# Reading an antibody interface on a Bacillaceae group-specific protein

The starting design is an antibody Fv whose heavy and light chains both rest against the target, a group-specific protein from Bacillaceae.

Starting design: VH: QVQLVQSGAEVKKPGASVKVSCKAFGYTFTLFEIHWVRQAPGQGLEWVGWIIPLVGVTNYAQKFQGRVTMTRDTSISTAYMELSRLRSDDTAVYYCARRRQSPPAPDIWGQGTMVTVSS VL: DIQMTQSPSSVSASVGDRVTIACRASESIYKFLNWYQQRPGKAPQLLIYAASRLESGVPSRFSGSGSGTDFTLTINSLQPEDFATYYCQQDFKFPTTFGGGTKLEIK

Target: MNFYIASGLDNKEIVRRVRDRLIAAGHVHTYDWTKNSRAMAVADLRAIGITERDAVKASDVILVLLPGGKGTHIELGIGIGLEKKIHLYSDKEIAVNTATTFYYLDQIDYYYGELESFITYIIDLYA

In silico complex, binder last:
Amino acid sequence: MNFYIASGLDNKEIVRRVRDRLIAAGHVHTYDWTKNSRAMAVADLRAIGITERDAVKASDVILVLLPGGKGTHIELGIGIGLEKKIHLYSDKEIAVNTATTFYYLDQIDYYYGELESFITYIIDLYA
Amino acid sequence: QVQLVQSGAEVKKPGASVKVSCKAFGYTFTLFEIHWVRQAPGQGLEWVGWIIPLVGVTNYAQKFQGRVTMTRDTSISTAYMELSRLRSDDTAVYYCARRRQSPPAPDIWGQGTMVTVSS
Amino acid sequence: DIQMTQSPSSVSASVGDRVTIACRASESIYKFLNWYQQRPGKAPQLLIYAASRLESGVPSRFSGSGSGTDFTLTINSLQPEDFATYYCQQDFKFPTTFGGGTKLEIK
């Protein structure tokens, strides 16, 4: 399956772990934003935005690794609007009073706990 | 110990409404979806809808849209399902179930509530 | 909606037998399949989730397999307590849907 990983900029290490494991399992990473350099010009920001939007559109599955920032939640919203299957990962149970209402849509499956357990679970689900 | 305890059996006439309760024990009620599933006598399982107790967001099967209302009272860890304009083919056992989030599955079921609709 | 078809609708077997129950989805659900046991007069109980993962406390004689559209529940060395109705359920797309059930009866 084709997959996109949405997460915060401080989560590059865990995004790369998930990326590597899913690629090794035979899946296609639609776009690796962890390789982006910092964009300062408007044209660069537009090019990155188009690429990320199109990568979400090309994906079968969106993996959201919390915590995430503004871009993460925009990508979540694109995935929701396009009716993608979404897996929401956190290392802990999500405090509901800090979550957005969109986390509770039926196309979104939560997973909380150890990252390795999540990776193994996703690989098994899409084997 | 984690469990869901439902209200007792109900007998109703066509056109009436019924409200079934589902009280949660042994876990944080607000963190888990509550699903409602019914089973007509001698028949299989049919999904009715779900509610997220903290925020009250609901989703109903199209068949029940406009006749079912799911609510909750978080102060007493209780979910409710109300079905209106009852028909004889609404006669069933109504179950509530908690859907575990990680990994997702309906892991805890209430004992069921028999609702009989007869003229 | 994703339709779930179980076969057979009933099966007669003896204690110690190996029983296989099939479940077919109308479109690919990957491994988003749950299996339930329902004893007479009782609520359903989760046996297997994610097609093949055994729920905590479920005996190892139960196993699940399959991916995509075709799934199997297997009970090795049938025990007296295993006579029940078994349901599959897809949990891939809204609305979640159940198979019609398979009643396992003592021969």

The light chain meets the target's C-terminal helix at Y121 and D124 to Y126, along with strand residues K85 and H87. CDR-H3 lies along the target strand around D109, while CDR-H2 and CDR-L3 converge on the target loop carrying D106.

The structures are predicted, and every binding outcome is computed from them rather than measured. Antibody residues are marked heavy or light, and numbering runs sequentially along each chain.

## 1. Light Y30A

Does the light Y30A mutant hold on to the target more tightly than the starting design?

Prediction: Seemingly not; its grip loosens sharply.

Light Y30 lies against target Y126 at the end of the helix. With alanine, the antibody has no reliably modelled placement. A methyl group cannot replace a broad aromatic face, so the lost packing is the likely cause.

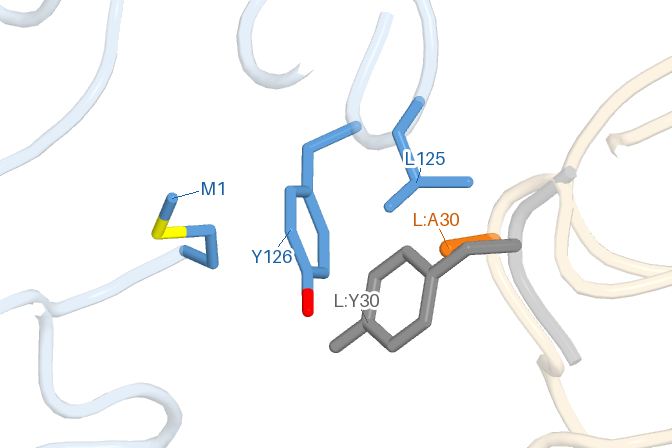
Light Y30A near target M1, L125 and Y126, with the old side chain gray, the new one orange and target residues blue. Only one of the repeated predictions is pictured each time, with dashes for its possible hydrogen bonds; the description keeps to bonds found in a majority of the models.

## 2. Light K31L

Which direction does affinity move with light K31L?

Prediction: Steeply downward.

Light K31 forms a salt bridge with target D124 and rests on L125, with which it also shares a backbone hydrogen bond. The leucine mutant settles into no trustworthy arrangement. Leucine keeps hydrocarbon bulk but lacks lysine's reach and charge, which probably suit this acidic spot.

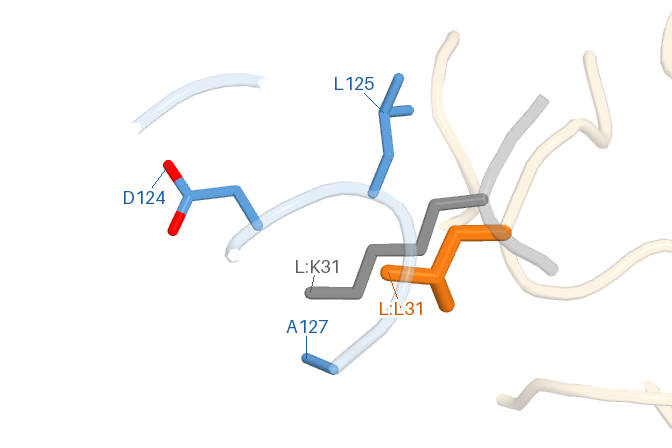
Light K31L beside target D124, L125 and A127.

## 3. Light F94R

Would light F94R count as an affinity-maturing change?

Prediction: Yes, it matures affinity considerably.

Both phenylalanine and arginine touch target D106. A positive side chain plausibly complements that aspartate better, although no salt bridge appears between them. Light K31 actually loses its bridge to target D124 in this model, so the contacts alone do not explain the gain. This mutant becomes the parent sequence.

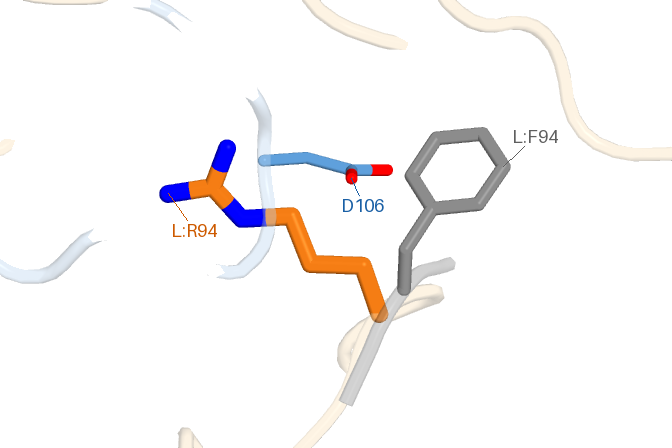
Light F94R beside target D106.

## 4. Heavy S102P

Where does heavy S102P belong: stronger binder, weaker binder or no change?

Prediction: Stronger binder.

Serine hydrogen-bonds to the backbone of target Y112, whereas proline nestles against Y111 and Y121. Its ring suits aromatic neighbours and may also stiffen CDR-H3. Elsewhere, light F92 picks up target Y126 and heavy P104 lets go of target Y121. The mutation joins the parent sequence.

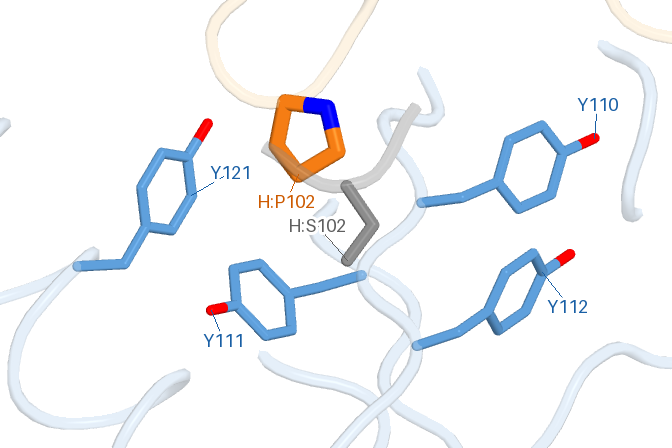
Heavy S102P among target Y110, Y111, Y112 and Y121.

## 5. Light Y30H and light K31W

Which binds more tightly, the mutant with light Y30H and light K31W or the parent sequence?

Prediction: The parent sequence, by far.

In the parent, light Y30 touches target M1 and Y126, and light K31 again pairs with target D124. The mutant cannot be placed with confidence, leaving its contacts unknown. Histidine offers a smaller ring, and tryptophan replaces charge with bulk; either or both could be responsible.

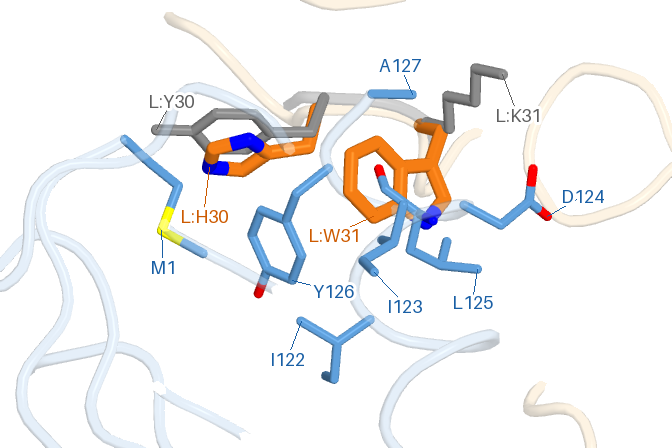
Light Y30H and light K31W laid onto the earlier design's pose, near target M1 and I122 through A127.

## 6. Heavy I52H and heavy T58S

Relative to the parent sequence, would heavy I52H with heavy T58S raise or lower binding?

Prediction: Raise it, most likely.

Histidine keeps isoleucine's contact with target Y104, and its flat ring may fit the tyrosine better. Heavy position 58 has no lasting target contact before or after, while heavy W50 gains packing against target L105. Neither mutation is tested alone, so the credit cannot be divided. Both are carried forward.

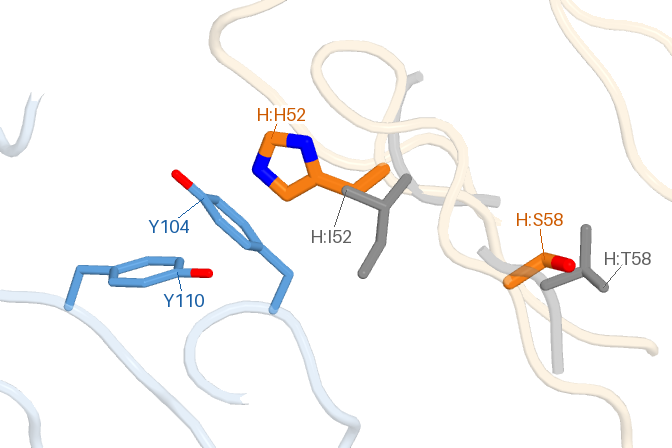
Heavy I52H and heavy T58S with target Y104 and Y110.

## 7. Light K31R and light R94M

Does combining light K31R with light R94M tighten the hold on the target?

Prediction: Seemingly not; the hold loosens.

Light R31 keeps lysine's interactions with target L125, but hydrogen-bonds to the backbone of D124 instead of forming the salt bridge. Light M94 still touches target D106, now without a positive charge. Poorer electrostatic pairing at either site could explain the decline.

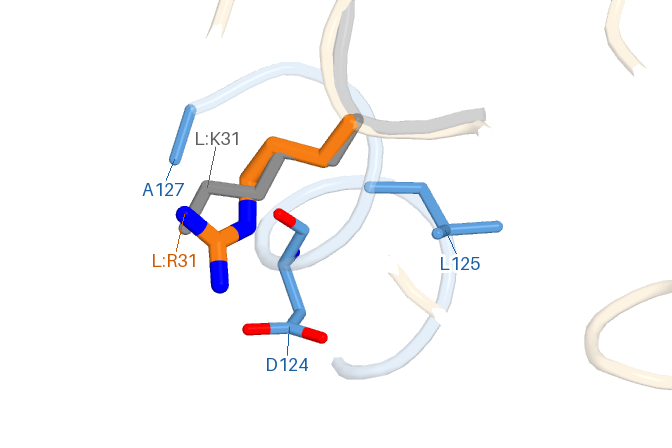
Light K31R beside target D124, L125 and A127.

## 8. Heavy V57I

Which way does affinity move with heavy V57I?

Prediction: Nowhere much; it stays about level.

This CDR-H2 valine only grazes target Y104 and L105. Isoleucine, one carbon larger, leans on target T101 instead. Exchanging such modest contacts apparently matters little, and the parent sequence keeps valine.

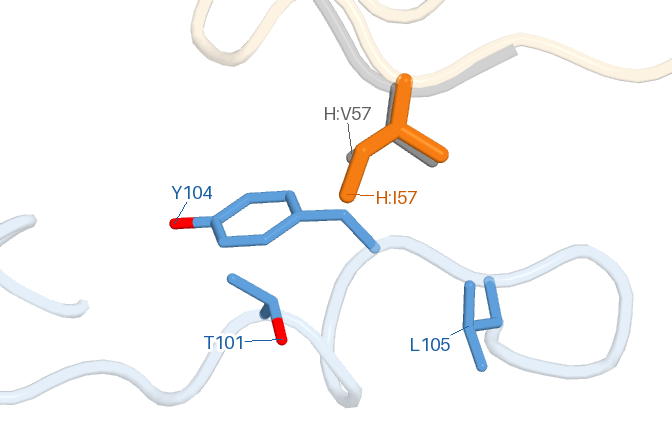
Heavy V57I near target T101, Y104 and L105.

## 9. Heavy P103Y

Would heavy P103Y mature affinity?

Prediction: No, affinity stays roughly flat.

Proline sits against target Y121. Tyrosine keeps that contact, reaches target D124 and L125, and hydrogen-bonds to D124 and, through its backbone, to Y121. The richer contacts do not explain the level outcome, though burying polar groups and loosening the loop may offset them. Proline stays.

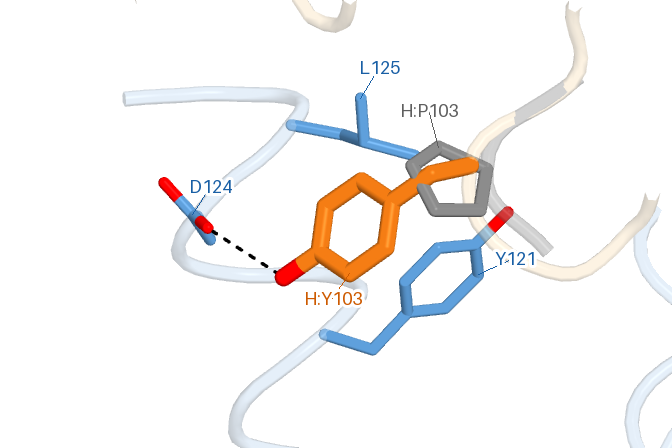
Heavy P103Y with target Y121, D124 and L125.

## 10. Light F32D and light R53K

Do light F32D and light R53K together give a stronger binder, a weaker binder or no change?

Prediction: A much weaker binder.

Light F32 spans strand and helix, touching target K85, H87, L125 and Y126, while light R53 forms a salt bridge with target D124. The mutant yields no dependable pose. Putting a small charged aspartate in the ring's place looks more disruptive than exchanging positive residues, but their effects are not separated here.

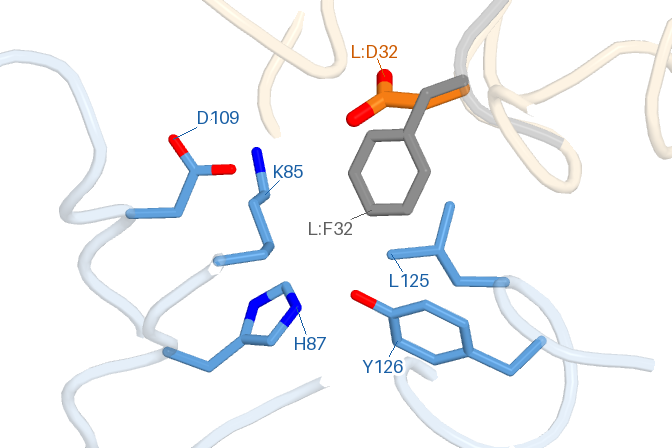
Light F32D among target K85, H87, D109, L125 and Y126.

## 11. Light K31D

Between the light K31D mutant and the parent sequence, which binds more tightly?

Prediction: The parent sequence, by a wide margin.

Aspartate preserves the packing and backbone hydrogen bond with target L125 but loses the salt bridge to D124. Since the rest survives, charge is the likely explanation: an acid now sits near another acid.

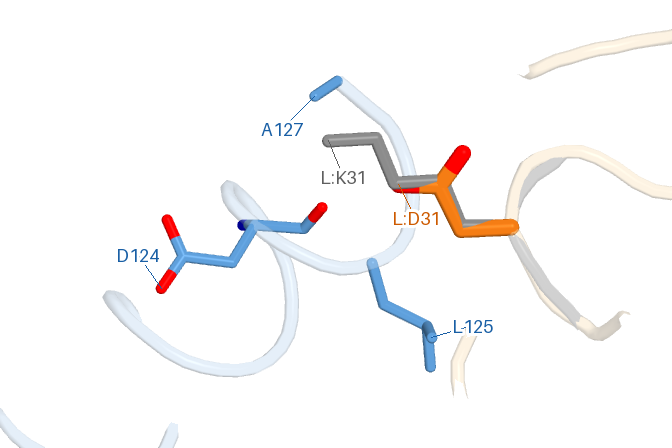
Light K31D beside target D124, L125 and A127.

## 12. Heavy R99Y and light R53I

Should heavy R99Y with light R53I raise or lower binding?

Prediction: Most likely lower it, and greatly.

Heavy R99 pairs with target D109, despite lying near the positive K85, and light R53 pairs with target D124. Tyrosine finds no stable contact, and isoleucine merely brushes D124. Heavy W50 also loses target L105. New packing, of heavy L31 on target E93 and heavy P104 on target Y121, seemingly cannot replace the salt bridges. Which mutation costs more is unresolved.

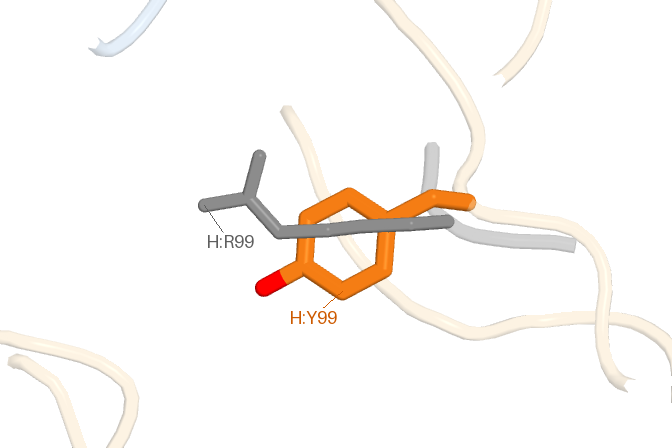
Heavy R99Y, with the old binder laid onto the new pose and no target residue close enough to draw.

## 13. Light F92E

Does the light F92E mutant grip the target more tightly?

Prediction: Seemingly not; its grip is far looser.

Glutamate retains the backbone hydrogen bond to target K85 but loses the ring's packing against K85 and Y126. Heavy P102 also leaves target Y121 and light Y30 leaves target M1, while heavy L31 and heavy P104 gain target E93 and Y121, respectively. A nearby lysine might seem to invite an acid, yet aromatic surface appears more valuable here.

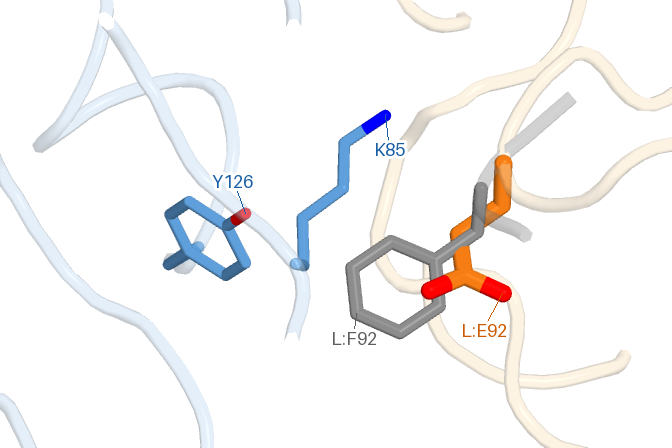
Light F92E with target K85 and Y126.

## 14. Light F32L

In which direction does light F32L move affinity?

Prediction: Downward.

Leucine still touches target L125 but no longer reaches K85, H87 or Y126. Hydrophobic character alone seems insufficient; spanning strand and helix probably takes phenylalanine's broad, flat ring.

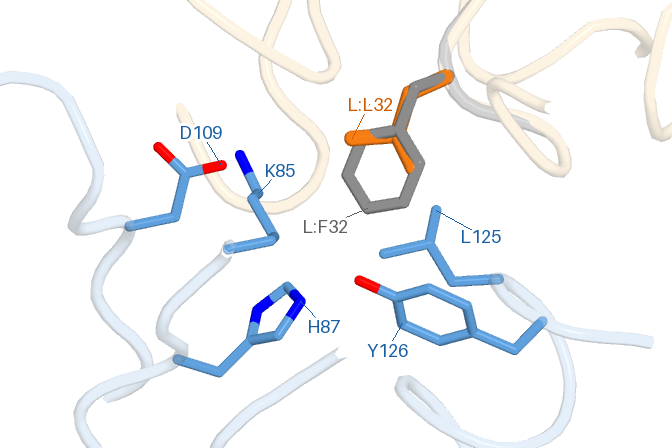
Light F32L among target K85, H87, D109, L125 and Y126.

## What the target wants

The best design combines heavy I52H, heavy T58S, heavy S102P and light F94R, and is predicted to bind far better than the start.

Final design: VH: QVQLVQSGAEVKKPGASVKVSCKAFGYTFTLFEIHWVRQAPGQGLEWVGWIHPLVGVSNYAQKFQGRVTMTRDTSISTAYMELSRLRSDDTAVYYCARRRQPPPAPDIWGQGTMVTVSS VL: DIQMTQSPSSVSASVGDRVTIACRASESIYKFLNWYQQRPGKAPQLLIYAASRLESGVPSRFSGSGSGTDFTLTINSLQPEDFATYYCQQDFKRPTTFGGGTKLEIK

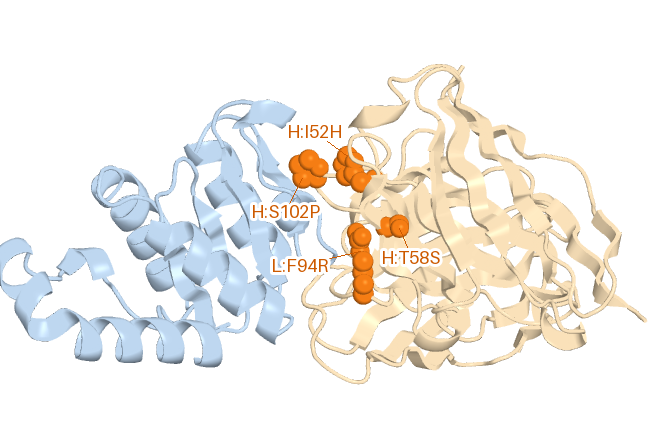
The final complex, with the target pale blue, the binder pale orange and side chains that differ from the start as orange spheres.

The predictions favor aromatic rings at light positions 30, 32 and 92, gathered around target Y126 and its neighbours. They also favor positive side chains near the target's aspartates: light K31 by D124 and light R94 by D106. Heavy R99 at target D109 and light R53 at target D124 fit this pattern, although neither is changed alone.

On the heavy chain, the predictions prefer proline at position 102 against target Y111 and Y121, and histidine 52 with serine 58 as a pair. The larger side chains tried at heavy positions 57 and 103 bring no expected gain. The changes to avoid are shrinking the light-chain aromatics, removing positive charge near the aspartates, and placing acids at light positions 31, 92 and probably 32.